# Designing a minibinder for an Actinomyces recombinase domain protein

The target is a resolvase/invertase-type recombinase catalytic domain-containing protein from Actinomyces.

Target sequence: MHTPEEIIIPGSRAIGYRRIIPDDSIASISRCCQQYSLNNIGLYYDLPDETAGIDRALHVAASPANNIRYLITPTIDHPTGGSQERYHRLIGALAATGLGLIITKPEPTLITVRSNT

Starting binder: KVLEYDKKEKEFYIDKEGLRTAIPAEALSTKENYELIKEQVIKDFRVFLGKEDEKVDKELEEALEEAYEIVQNQ

Predicted structure:
């Protein structure tokens, strides 16, 4: 349901999200921001079994006043925890807000989700 | 000030070196989680800075310790 041909827009405001797992997730987010000149205004965390961080990140990103275009995360498993239910909720949130999702591993990939209205 | 606490949202923010890091207060509920968060936040800042900076590390440690104490006193 995404359109990988869309372009990551330089200078856009973004927030990063990662779960605390043993990997180099923050390095990939940092490189992505440098590569595309993204203005990362916040980094949100969750412990492996928690969702407050991703819920808060989506809430902040949904506010028009914050003018956030992208949520940046290493893999889809970070915001979803491998849960199909949370994957569907994430996709629904992206569709409702128009927020772009950038998956940074193995290389930055932009995912946009169109509303089905 | 490096550390901010939004009591309504129950979330801490650490603003340092142009990076605003948000940590839910619930994540700091135990000493084990606090130590894990502290280690990871310090490592993340080193990556963003591209270097180890003892002053930044110390400021982050102090901010996270303050956040932990706030959670324990609620």
């Amino acid at each position: 349901m995404h359109t990988p041909e869309e372009i990551i827009i330089p200078g856009s405001r973004a927030i990063g999200y990662r779960r605390i797992i043993p990997d180099d997730s923050i390095a990939s987010i940092s490189r992505c921001c440098q590569q595309y000149s993204l203005n990362n205004i916040g980094l949100y965390y969750d412990l492996p079994d928690e969702t407050a961080g991703i819920d808060r990140a989506l809430h902040v990103a949904a506010s028009p006043a914050n003018n956030i275009r992208y949520l940046i995360t290493p893999t889809i498993d970070h915001p979803t925890g491998g849960s199909q239910e949370r994957y569907h909720r994430l996709i629904g949130a992206l569709a409702a807000t128009g927020l772009g999702l950038i998956i940074t591993k193995p290389e930055p990939t932009l995912i946009t989700v169109r509303s089905n209205t | 000030k490096v550390l901010e606490y939004d009591k309504k949202e129950k979330e801490f923010y650490i603003d340092k070196e142009g990076l605003r890091t948000a940590i839910p207060a619930e994540a700091l509920s135990t000493k084990e989680n606090y130590e894990l968060i502290k280690e990871q936040v310090i490592k993340d800042f080193r990556v963003f800075l591209g270097k180890e900076d003892e002053k930044v590390d110390k400021e982050l440690e102090e901010a996270l310790e303050e956040a932990y104490e706030i959670v324990q006193n609620q």

All structures here are computed, and so is every verdict on whether a mutation helps, hurts or leaves binding unchanged.

Round 1. V47→F changes a residue in the binder's second helix that rests against the target's I26 and A27. Predicted binding is far weaker, so the starting design remains the baseline. No reliable binding arrangement emerges, which suggests that an aromatic ring is too bulky here.

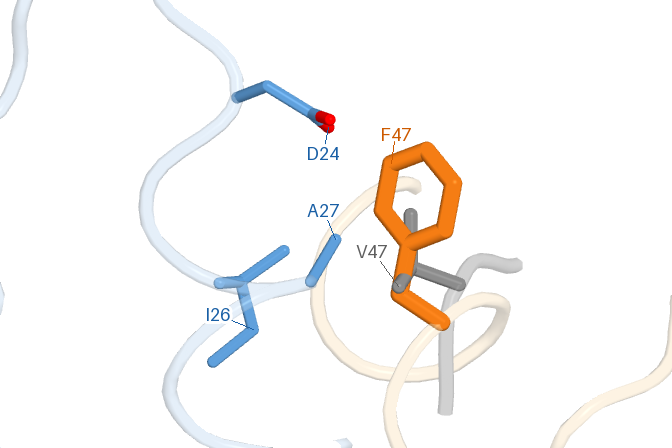
V47→F near target D24, I26 and A27, with the old side chain gray, the new one orange and target residues blue. These views use one predicted model apiece and draw its polar contacts as dashes; some don't hold up in repeat predictions, and the text doesn't count them.

Round 2. Next door, F48→M replaces a ring that touches target I26 and S30. The mutation is predicted to stabilize the complex greatly and becomes the baseline. Methionine keeps those contacts and reaches target I29, N40 and L43, probably because a flexible chain can follow a surface that a rigid ring cannot. The binder's third strand also shifts its contacts: L19 meets target I41, G42 and L43, while A22 loses a backbone hydrogen bond to L43.

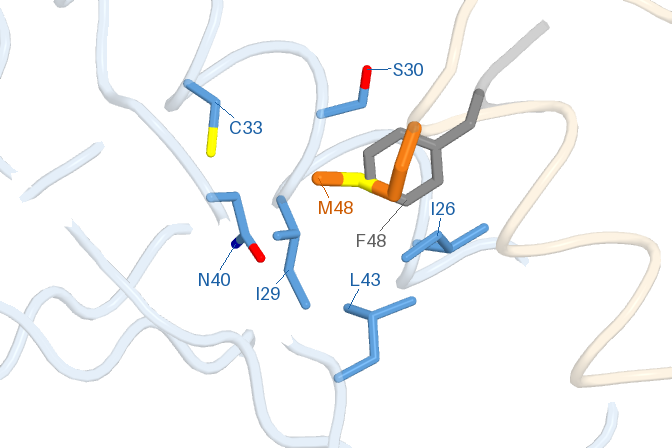
F48→M with target I26, I29, S30, C33, N40 and L43.

Round 3. Q40→K alters a second-helix glutamine that hydrogen-bonds to target R18 and leans on I20. It underperforms badly in silico and is dropped. Lysine still touches I20, but the hydrogen bond gives way to a positive charge beside the arginine, so repulsion is the likely cause.

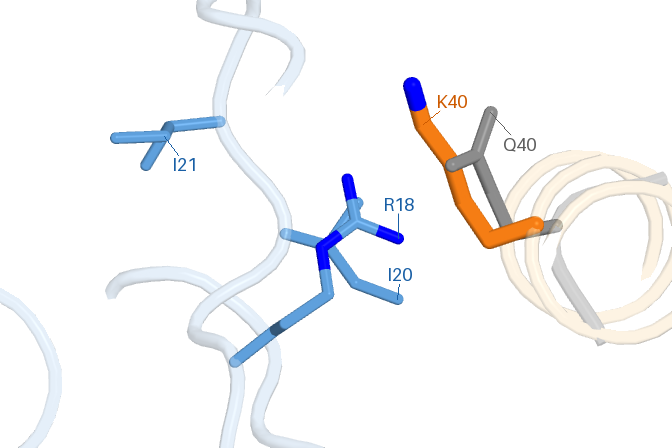
Q40→K with target R18, I20 and I21.

Round 4. A helical turn earlier, L36→W enlarges a residue lying against target I20. Predicted binding weakens, and leucine stays. Tryptophan touches target I21 and L47 as well as I20, so the contacts alone do not explain the loss.

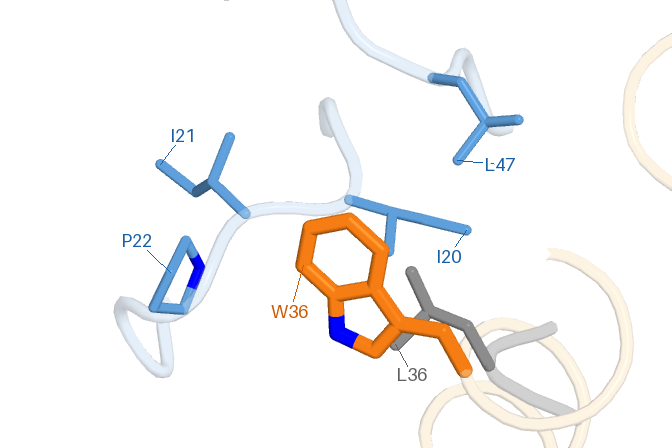
L36→W with target I20, I21, P22 and L47.

Round 5. In the binder's first helix, A27→N replaces an alanine that only grazes target L47 and E50. The change is predicted to destabilize the complex severely and is discarded. Asparagine sits against L47, where its polar amide may give up water without finding a hydrogen-bonding partner.

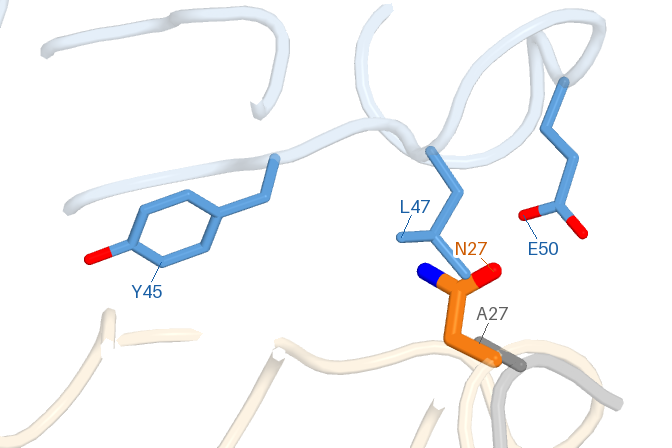
A27→N with target Y45, L47 and E50.

Round 6. D44→V swaps out a second-helix aspartate that forms a salt bridge with target R18, hydrogen-bonds to Y45 and nestles against I26 and Y45. Predicted binding falls sharply, so the baseline stands. The variant has no dependable placement on the target, plausibly because valine can supply neither polar interaction.

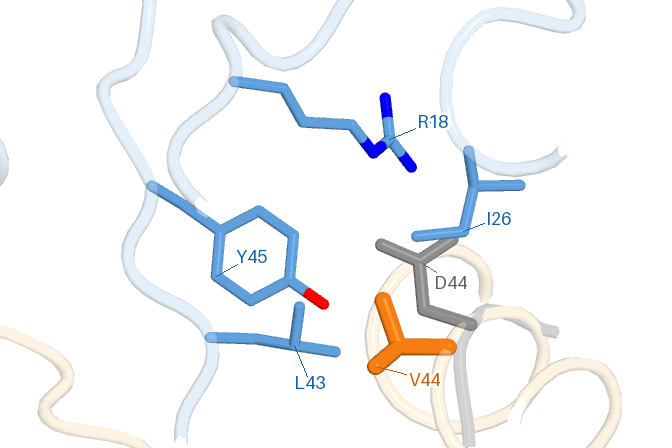
D44→V laid onto the earlier design's pose, with target R18, I26, L43 and Y45.

Round 7. D44→M puts a longer, more flexible side chain in place of the same partner of target R18, I26 and Y45. This variant does far worse than the baseline in silico and is set aside. Its position on the target is again uncertain. Hydrophobic reach apparently cannot substitute for the carboxylate.

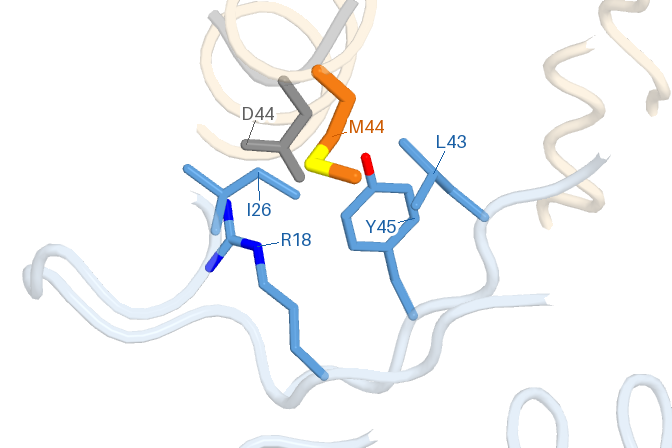
D44→M laid onto the earlier design's pose, with target R18, I26, L43 and Y45.

Round 8. A27→F + S29→K changes two first-helix residues: the alanine that brushes target L47 and E50, and a serine with no lasting target contact. The pair outperforms the baseline in silico, and both mutations carry forward. The new ring lies against target D46, L47 and E50, while the lysine finds no consistent partner. A broad nonpolar face may suit this spot better than asparagine's amide did, but neither mutation was tested alone, so the credit cannot be assigned.

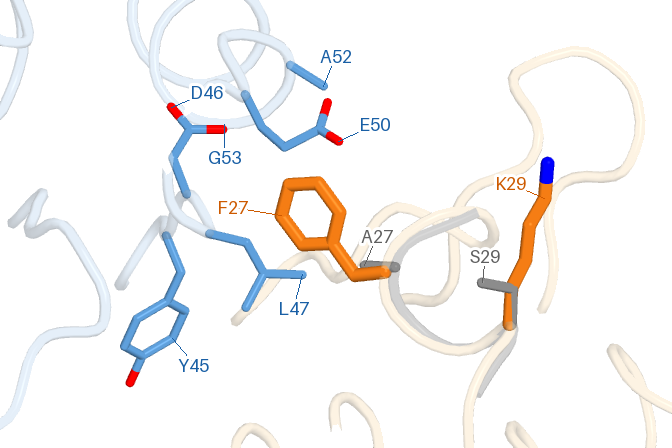
A27→F + S29→K with target Y45, D46, L47, E50, A52 and G53.

Round 9. V41→A trims a second-helix valine that sits against target Y45. Predicted binding is much weaker, and valine is retained. Alanine hardly reaches the tyrosine and probably leaves a gap. New contacts elsewhere, including a hydrogen bond from binder Y13 to target R56, do not compensate.

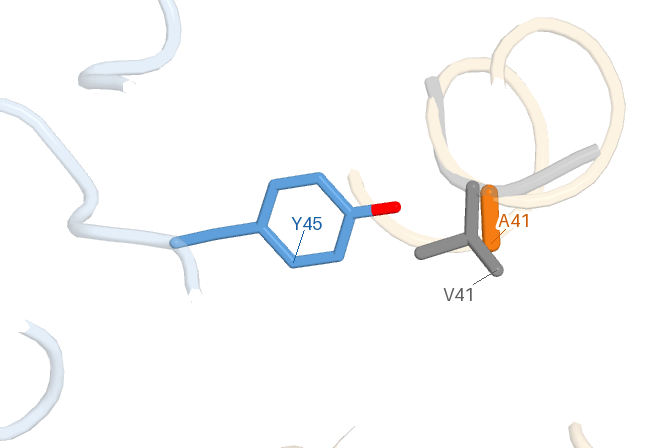
V41→A with target Y45.

Round 10. On the binder's second strand, E11→K reverses the charge of a residue that lies along target R56 and forms a salt bridge with it. The swap is predicted to destabilize the complex and is not kept. Lysine still touches the arginine, and the two positive charges presumably repel.

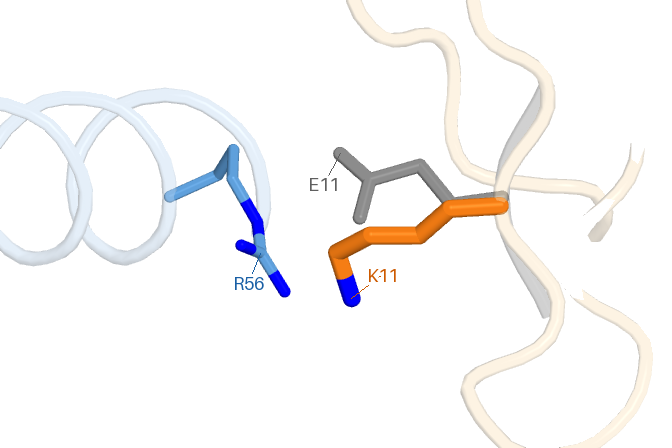
E11→K with target R56.

Round 11. V41→W places the largest side chain where valine meets target Y45. It underperforms by a wide margin in silico, leaving the baseline unchanged. Tryptophan keeps the tyrosine contact, but the third strand's hydrogen bonds rearrange: binder T21 loses its bond to the backbone of target L43, and A22 gains one. Taken with the alanine result, this suggests a space closely matched to valine.

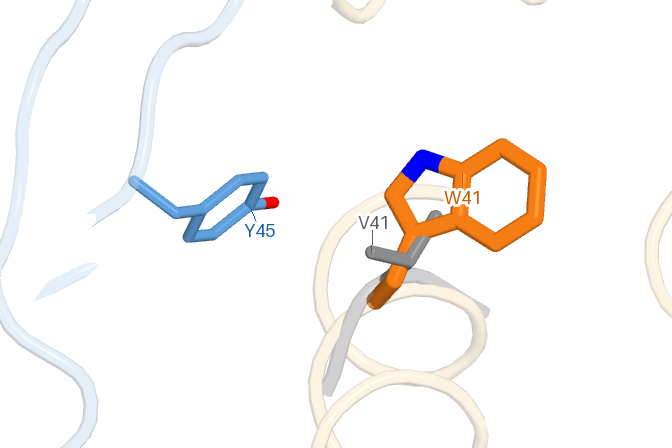
V41→W with target Y45.

Round 12. D44→P returns to the aspartate held among target R18, I26 and Y45. Predicted binding is far weaker, and the mutation is dropped. As with valine and methionine, no trustworthy complex emerges. The missing carboxylate is the common thread, and proline may also distort the helix.

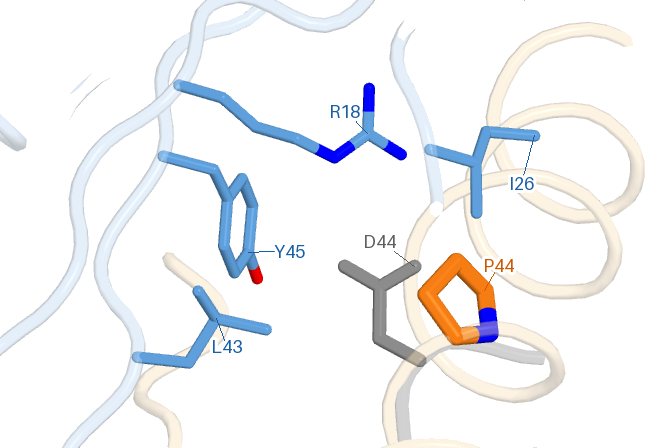
D44→P with target R18, I26, L43 and Y45.

Round 13. Q40→A shortens the glutamine that touches target I20 and hydrogen-bonds to R18. Predicted binding is stronger, making this the new baseline. Alanine keeps the I20 contact without the hydrogen bond. Elsewhere in the binder, F27 gains target A52, L36 moves from target I20 to L47, and K43 no longer sits near the like-charged R18. Given the lysine result, a small neutral residue may let this region settle more comfortably.

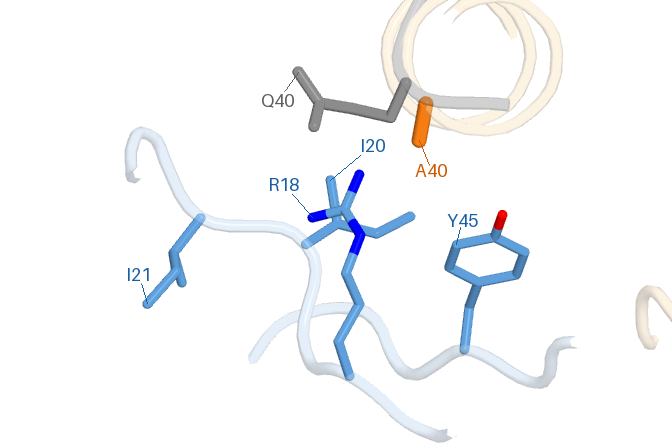
Q40→A with target R18, I20, I21 and Y45.

Round 14. E11→A removes the glutamate paired with target R56. Predicted binding is essentially unchanged, so the baseline keeps E11. Alanine makes no persistent target contact, but binder E9 now lies against R56 and may cover for it. The penalty in round 10 therefore probably came more from adding a positive charge than from losing the salt bridge.

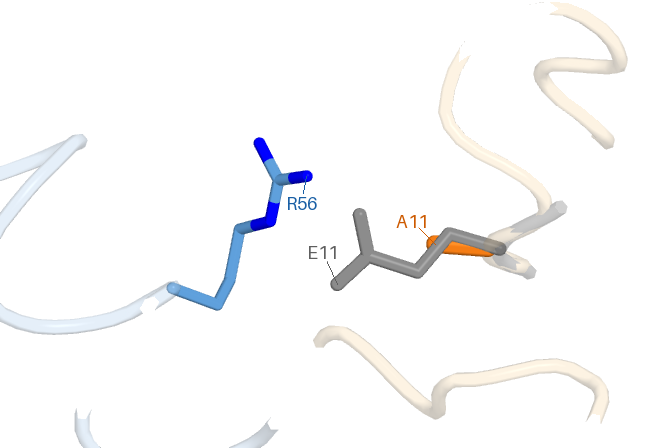
E11→A with target R56.

Round 15. L19→V shortens a third-strand residue that spans target I41, G42 and L43. The variant performs about as well as the baseline in silico and is not adopted. Valine only skims L43, and binder R20 loses its backbone hydrogen bond to target I41. Binder A22 and K43 gain hydrogen bonds to the backbone of target L43 and D23, respectively, which may offset the losses.

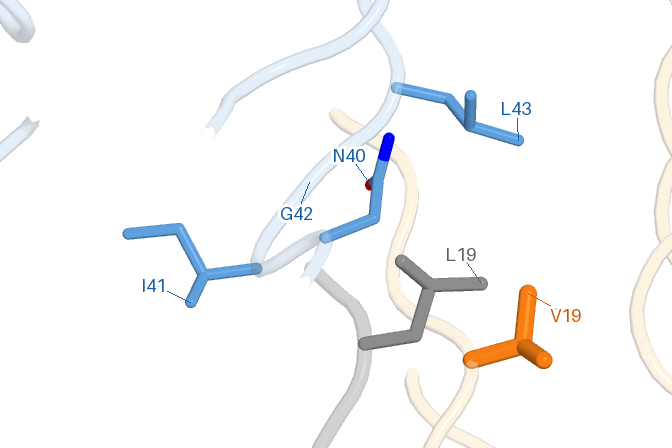
L19→V with target N40, I41, G42 and L43.

Round 16. E26→K flips the charge of a first-helix glutamate that sits near the target's negatively charged E50. The mutation is predicted to stabilize the complex and joins the baseline. Lysine forms a salt bridge with E50, so the gain likely comes from turning repulsion into attraction.

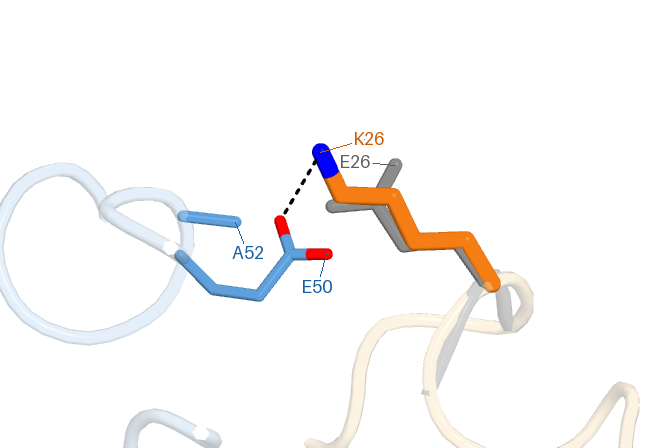
E26→K with target E50 and A52.

Round 17. P24→L replaces a third-strand proline that touches target A52. It underperforms in silico, and proline stays. Leucine reaches target R56 as well, but at the strand's other end, binder L19 loses target I41 and G42, and R20 loses its backbone bond to I41. Proline's rigidity may help keep the strand aligned.

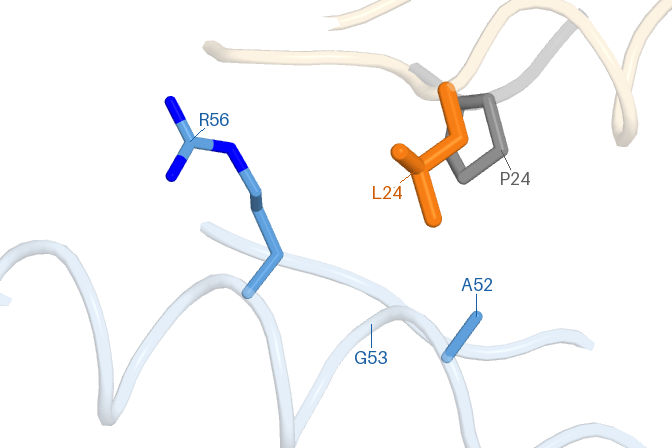
P24→L with target A52, G53 and R56.

Round 18. On the same strand, A22→L enlarges an alanine resting on target Y44. Predicted binding is weaker, so the baseline holds. Leucine touches both Y44 and R56, while binder E9 loses its salt bridge to R56. The added bulk may crowd the arginine away from that partner.

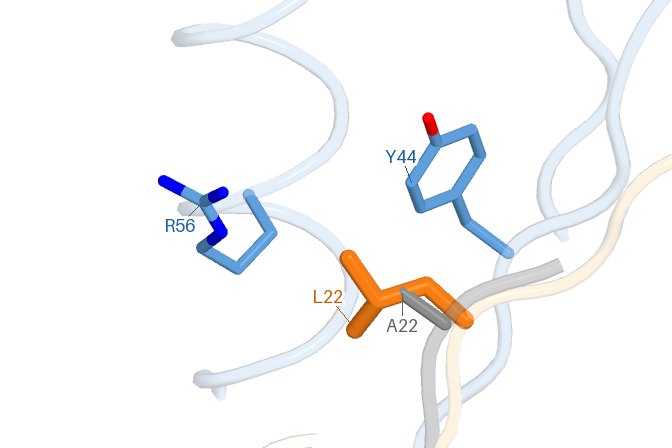
A22→L with target Y44 and R56.

The best design is the one from round 16, carrying E26→K + A27→F + S29→K + Q40→A + F48→M. Its modelled interface is confident, and its predicted binding is far stronger than the starting design's.

Final binder: KVLEYDKKEKEFYIDKEGLRTAIPAKFLKTKENYELIKEAVIKDFRVMLGKEDEKVDKELEEALEEAYEIVQNQ

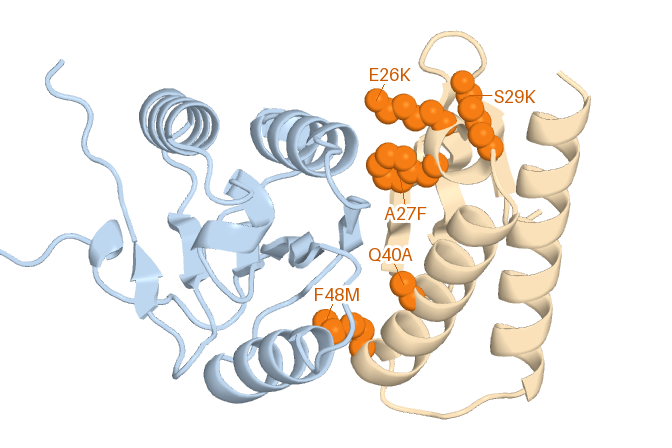
The final complex, with the target pale blue, the binder pale orange and side chains that differ from the start as orange spheres.

What does this target want from a binder? The predictions favor a second helix anchored by aspartate at position 44, where it pairs with target R18 and Y45. Around it, they prefer carefully sized nonpolar residues: valine at 41 against target Y45, valine at 47 against I26, flexible methionine at 48 reaching I29 and L43, and a small alanine at 40 beside I20.

On the first helix, they favor lysine at 26 opposite target E50 and, tested only together, phenylalanine at 27 with lysine at 29. The third strand hydrogen-bonds to the backbone of target I41 and L43 and does better with compact alanine at 22 and proline at 24 than with leucine at either. Binder positions 11 and 19 are more forgiving, accepting alanine and valine respectively.

The predictions argue against positive charge facing target R18 or R56, asparagine at binder position 27, shrinking 41, large aromatics at 36, 41 or 47, and giving up the carboxylate at 44.